Client: How does the starting nanobody sit on this target, a lipid/polyisoprenoid-binding YceI-like domain-containing protein from Actinomycetes?

Target: MDLKGEWAIVAHTPKGDFDWKLSMEPDGDSFTGTLDLVESKVALEEGRVEGNRLSWKSTLVVPRKLRFSGNATIEGDEIFGEIRMGAFGVRSFGGRRVATEPAG

Starting nanobody: QVQLQESGGGLVQAGGSLRLSCAASGSIGSIDAMGWYRQAPGKQRELVAHSKSDGSTKYADSVKGRFTISRDNAKNTVYLQMNSLKPEDTAVYYCNADIYYQLTGDYDYWGQGTQVTVSS

Predicted structure:
Amino acid sequence: MDLKGEWAIVAHTPKGDFDWKLSMEPDGDSFTGTLDLVESKVALEEGRVEGNRLSWKSTLVVPRKLRFSGNATIEGDEIFGEIRMGAFGVRSFGGRRVATEPAG
Amino acid sequence: QVQLQESGGGLVQAGGSLRLSCAASGSIGSIDAMGWYRQAPGKQRELVAHSKSDGSTKYADSVKGRFTISRDNAKNTVYLQMNSLKPEDTAVYYCNADIYYQLTGDYDYWGQGTQVTVSS
């Protein structure tokens, strides 16, 4: 429930910070969505919700095929977490929910 | 997939001019550098010119004053204006891009090459 919507996050890389967008739609104890890196957009697969914690898997295709996992914690309108890519390491991120439109 | 598409090669008489273009397309990260290399038959591939994202440029001594590299960052495109062409400039010209991806790091990409032939 709390995870629904668009989240503007900043990811930390060896070459600096990059703006990402995380979009999530809950479905019970699971969720779907996308992670938009600008240079690539990947689906959130096998999304699971446990309390205020999330986990998922994604597959990068470009520049190379790479299966990776993500996890995050949501506290109100704030989110922080990381993605884990095996030999390519970890990227931490943090950010906030994008202001939502009035409930329709 | 990233693709580098070269154009502008061909046959030209000595003293003439050609303009090469190379556009990068696909899922492009941050382009750190784009440039041109060339390889004549029986020779090693050599740098002709490159342009870094900070605006700096570098040229091979053999082309300084005759060739000009430029970039259109909005189009992810690099150009090579080649003036006062000599038979010694005859080669396959390859576009190169060094691209940074936020998850997996730096990658070098190469075009297929375009033939430039300068007749006497």

Consultant: Every structure and binding outcome here comes from computation rather than experiment. Numbering is sequential along each chain.

The binder mostly uses CDR3. Its L103 nestles among target W20, L37, L60, F68, I83 and M85, while Q102 hydrogen-bonds to target W20, E39, R91 and the L37 backbone. Binder Y100 hydrogen-bonds to target T13 and rests against K15 and F18. D106, along with D32 in CDR1, forms a salt bridge to target K15.

Client: What does Y100Q+D106N do in the binder's CDR3?

Consultant: It is predicted to diminish binding. The design has no reliable placement, so its contacts are unknown. It gives up both the ring against target K15 and F18 and a charge paired with K15; either could matter.

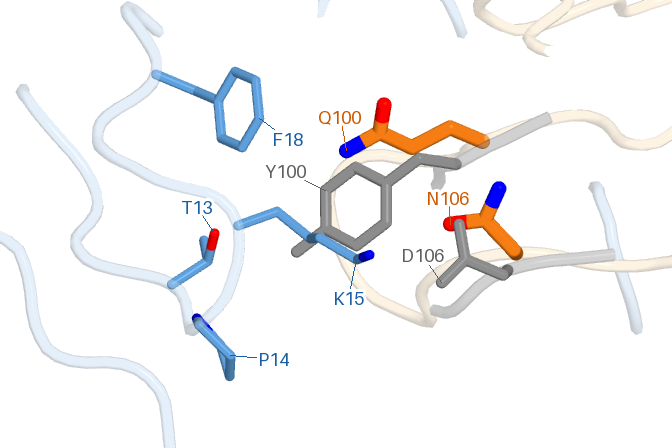
Y100Q+D106N near target T13, K15 and F18, with old side chains gray, new ones orange and target residues blue. The close-ups each come from a single predicted structure, whose polar contacts are dashed; the text counts only contacts that most of the models share.

Client: And Y100W+L103F?

Consultant: A large predicted loss, with no dependable pose. Both CDR3 side chains grow. Phenylalanine may crowd leucine's hydrophobic pocket, or tryptophan may fit poorly where tyrosine bonds to target T13.

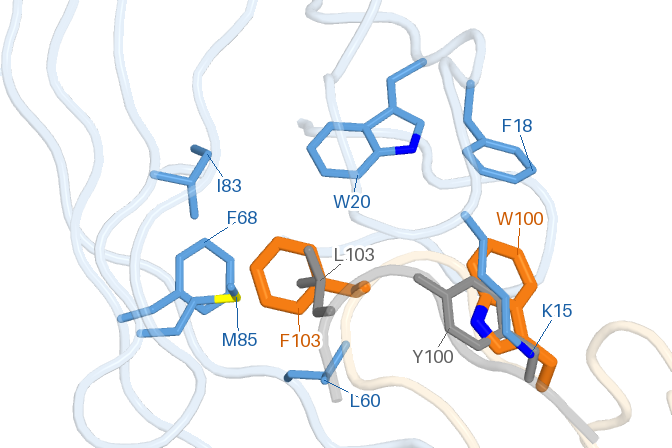
Y100W+L103F with target K15, F18, W20, L60 and F68.

Client: How about S30Y+Y101F?

Consultant: Predicted binding is essentially unchanged. In CDR1, S30 only grazes target F18 and E39, and tyrosine finds no lasting contact. In CDR3, F101 lies against target E39 and P63 just as Y101 does, suggesting that the hydroxyl is dispensable.

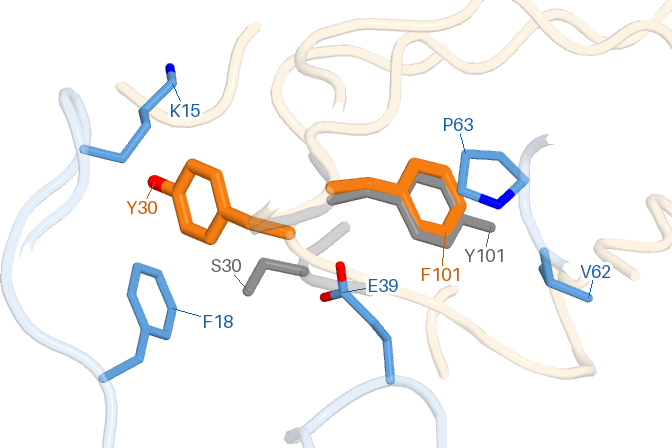
S30Y+Y101F with target F18, E39 and P63.

Client: What about Y107L?

Consultant: That gives a predicted loss. This CDR3 residue trades target P63 for F88, and the pose shifts. Binder Q102 loses hydrogen bonds to target E39 and the L37 backbone, and T104 leaves target R64. The flat ring against proline may help hold the loop in position.

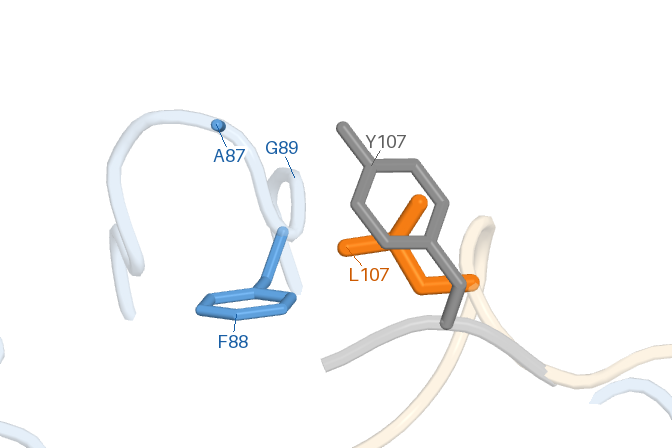
Y107L near target F88, with the old binder laid onto the new pose.

Client: What happens with G29S+I99V+T104L+Y107I?

Consultant: The combination is predicted to diminish binding. Binder S29 gains a hydrogen bond to target E39, L104 adds contact with target L60 and P63, I107 keeps P63, and position 99 stays uninvolved. However, binder Q102 again loses bonds to E39 and the L37 backbone, which may outweigh the additions.

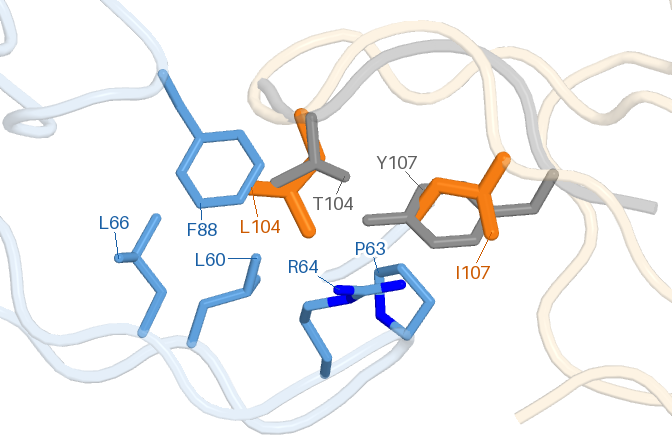
T104L+Y107I with target L60, P63, R64 and F88.

Client: And I28V+S30R, in CDR1?

Consultant: A predicted gain, making this the working design. Binder position 28 skims target E39 either way. R30 lies along target F18 and hydrogen-bonds to the K15 backbone, beyond what serine manages. Arginine's reach is the likelier explanation, though the substitutions come together.

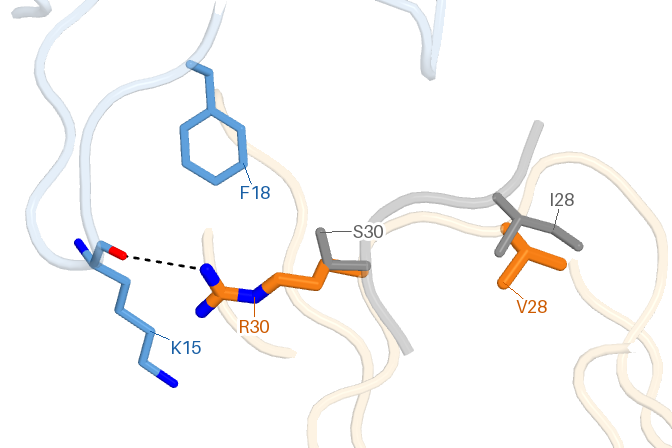
I28V+S30R with target K15 and F18.

Client: From there, what does S27G+Y100R+Q102M+Y109W do?

Consultant: It is predicted to diminish binding sharply, and no trustworthy pose emerges. Originally, binder S27 meets target V62 and Y109 brushes P63. R100 could put positive charge beside target K15, and M102 cannot reproduce glutamine's side-chain hydrogen bonds, but the cause is unresolved.

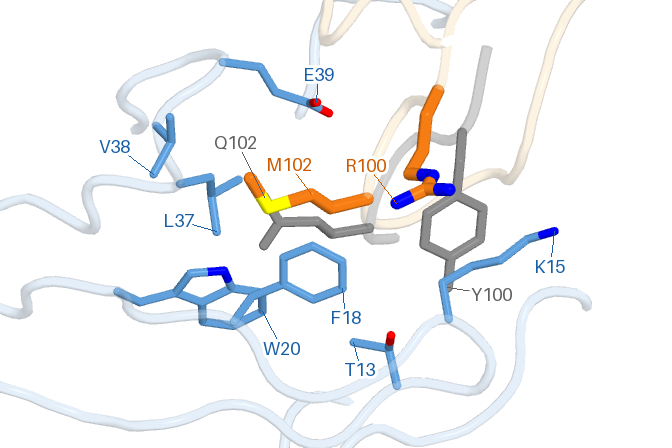
Y100R+Q102M with target T13, K15, W20 and E39.

Client: And Q102W alone?

Consultant: The predicted loss is large. Tryptophan keeps the backbone bond to target R91 and reaches A11 and F93, but drops the other hydrogen bonds. Binder Y100 loses its bond to target T13, and L103 loses W20 and L37. Despite new CDR1 contacts, the bulky ring appears to unseat its neighbours.

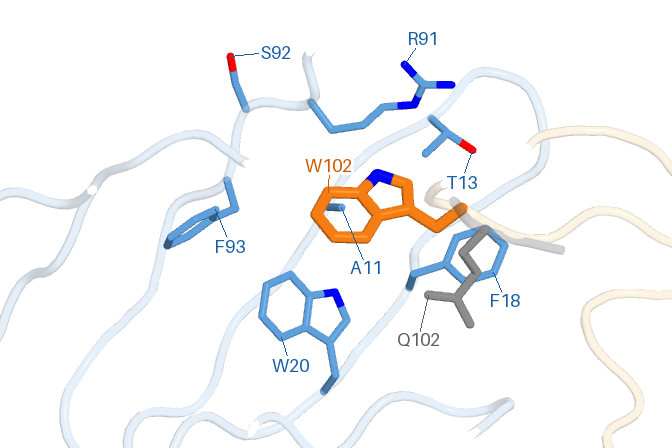
Q102W with target A11, F18, W20, R91 and F93.

Client: How does D32W+Y101G+T104V+Y109D fare?

Consultant: It brings a large predicted loss, with the placement uncertain. The binder gives up a salt bridge to target K15 and the ring against E39 and P63, and alters its residues beside F88 and P63. Glycine may also loosen CDR3, but no substitution can be singled out.

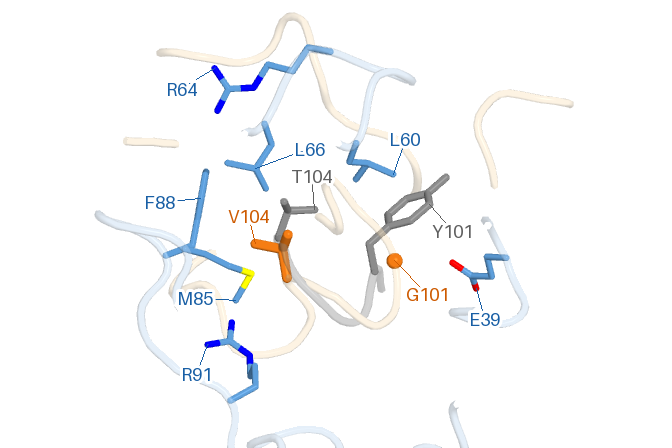
Y101G+T104V with target E39, R64 and F88.

Client: What about Q102P?

Consultant: Proline is predicted to boost binding, and joins the working design. It sits against target F18 and W20 and keeps the backbone bond to R91. Glutamine's other hydrogen bonds disappear, as do binder L103's contact with target L37 and bond to R91. Contacts alone don't explain the gain; perhaps a compact, rigid ring suits this aromatic surface and steadies the loop.

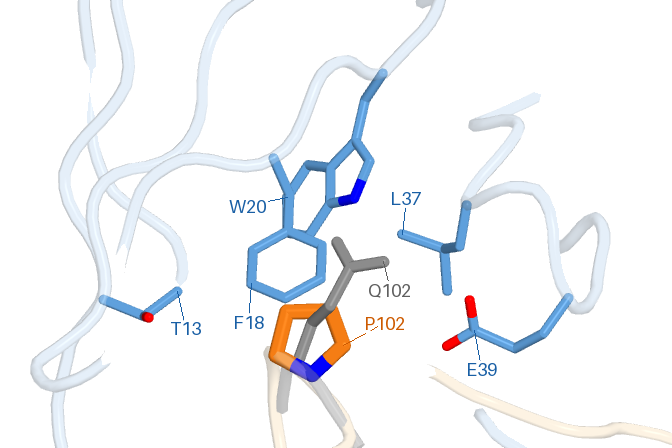
Q102P with target F18, W20, L37 and E39.

Client: And S27Y+Y101M+P102L+L103V on that design?

Consultant: A large predicted loss follows, without a credible pose. The substitutions add bulk near target V62, remove the ring against P63, free the proline's backbone and shorten the side chain reaching W20, L60, F68 and M85. Any of these could contribute.

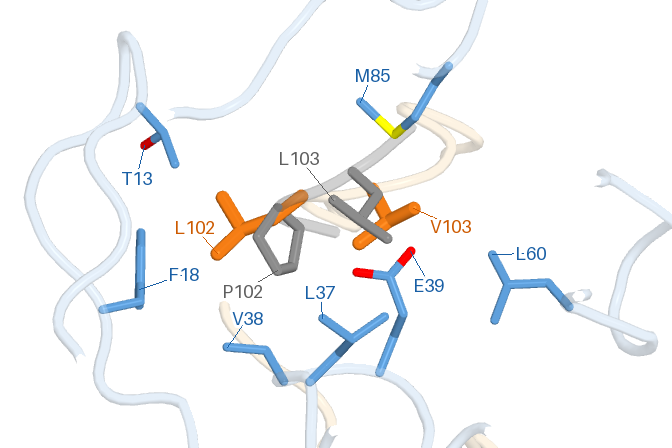
P102L+L103V with target F18, L60 and M85.

Client: What comes of V28I+G29S+D32L+A33I?

Consultant: These CDR1 substitutions give a predicted gain and are carried forward. L32 replaces the salt bridge by resting against target K15, plausibly along its hydrocarbon stem. Binder R30 moves its hydrogen bond from the K15 backbone to that of target D17. I28 and S29 touch the target only lightly, and I33 makes no stable contact. The credit belongs to the set.

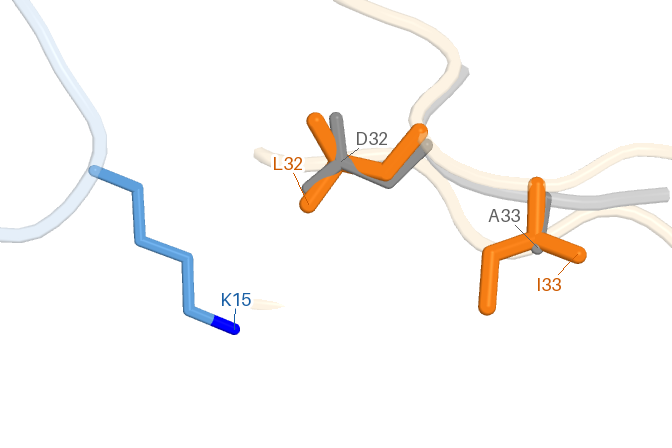
D32L+A33I with target K15.

Client: What if P102Q restores the glutamine?

Consultant: That is predicted to diminish binding greatly. Hydrogen bonds to target W20 and E39 return, and binder S29 also bonds to E39, so the contacts don't account for it. Proline now outperforms glutamine in two backgrounds, perhaps because rigidity matters more, or because burying polar groups costs more than these bonds repay.

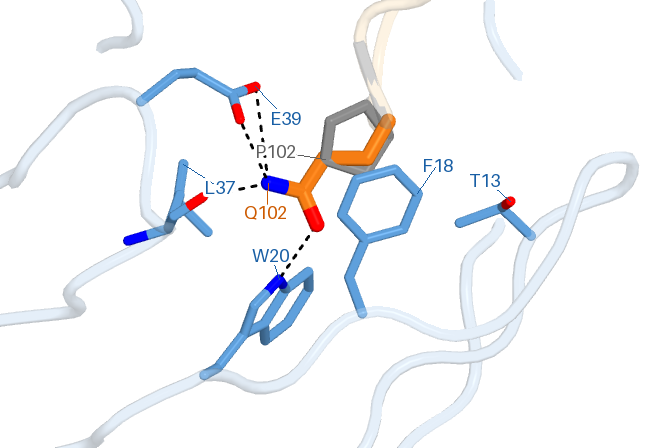
P102Q with target F18, W20 and E39.

Client: And D106N by itself?

Consultant: There is no appreciable predicted change, and the working design keeps D106. The salt bridge to target K15 fades to a slight touch, while binder R30 regains its bond to the K15 backbone. The charge seems optional here. That points toward Y100Q in the earlier Y100Q+D106N loss, although CDR1 and position 102 differ between those designs.

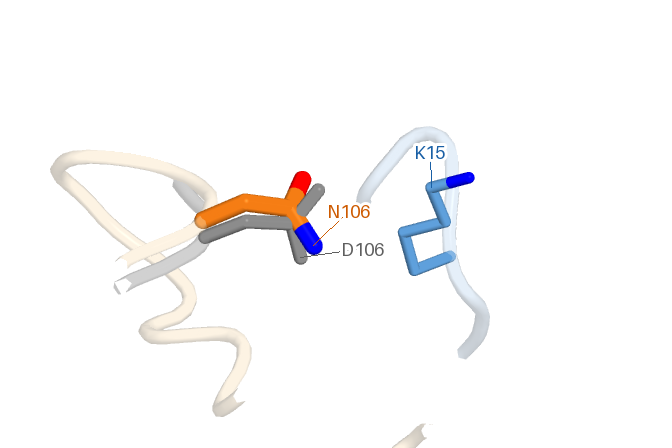
D106N with target K15.

Client: How about Y100F+Y101K+L103N+D106N?

Consultant: The result is a large predicted loss, and the pose is unreliable. Since D106N alone is tolerated, suspicion falls on the rest. F100 lacks a hydroxyl for target T13, K101 replaces the ring against P63, and N103 offers a polar amide to a hydrophobic pocket.

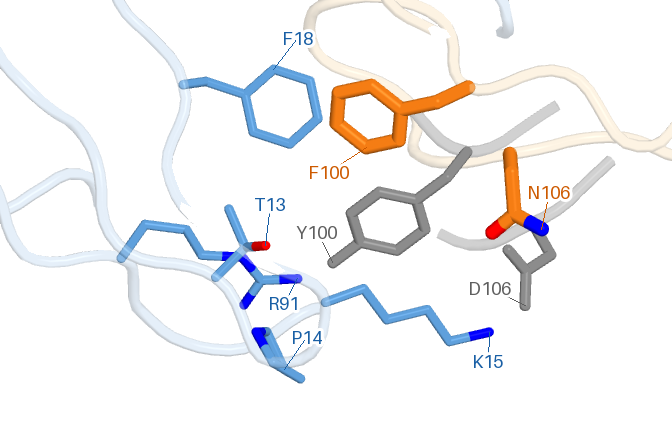
Y100F+D106N near target T13, K15 and F18, with the variant laid onto the earlier design's pose.

Client: And I28E+Y101N+D106Q+Y107V?

Consultant: These are predicted to diminish binding heavily, leaving no convincing placement. Both binder rings against target P63 go, along with the salt bridge to K15, and E28 could repel target E39. Their separate effects are unknown.

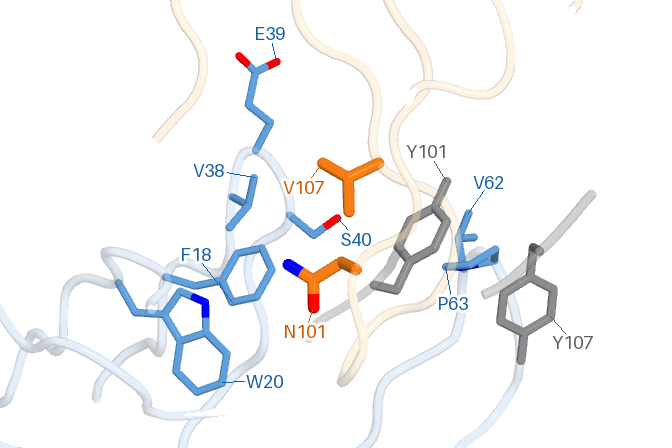
Y101N+Y107V with target E39, V62 and P63.

Client: Which design comes out best overall?

Consultant: The one carrying G29S+S30R+D32L+A33I+Q102P, with position 28 back to isoleucine. It shows a large predicted gain over the start, and its interface is modelled with confidence.

Final nanobody: QVQLQESGGGLVQAGGSLRLSCAASGSISRILIMGWYRQAPGKQRELVAHSKSDGSTKYADSVKGRFTISRDNAKNTVYLQMNSLKPEDTAVYYCNADIYYPLTGDYDYWGQGTQVTVSS

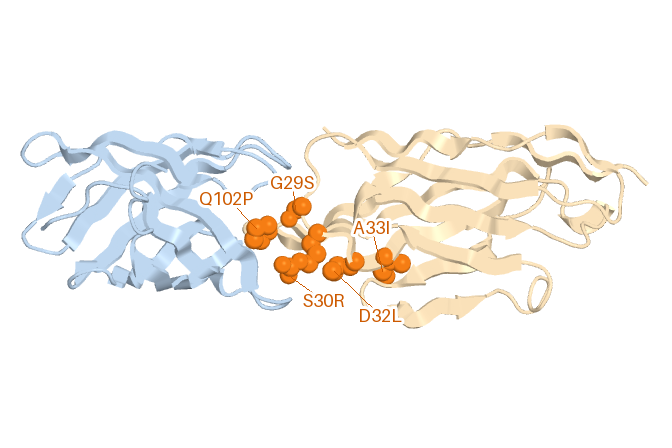
The final complex, with the target pale blue, the binder pale orange and side chains that differ from the start as orange spheres.

Client: So what does this target want from a binder?

Consultant: The predictions favor a compact, nonpolar CDR3 tip: P102 against target F18 and W20, with a backbone bond to R91, and L103 among W20, L60, F68 and M85. Around it they favor Y100 at target T13, K15 and F18, T104 by R64 and F88, and rings at binder 101 and 107 against P63. Phenylalanine appears adequate at 101.

In CDR1, they favor long, hydrogen-bonding R30 by target F18 and the K15–D17 backbone, with L32 against K15, though each arrives with other substitutions. Neither salt bridge to K15 looks individually essential.

The predictions argue against tryptophan or glutamine at 102 and leucine at 107. Every design replacing Y100 or L103 also loses predicted binding, although always with other changes present. Extra hydrogen bonds alone are a poor guide here; keeping CDR3 well seated appears to matter more.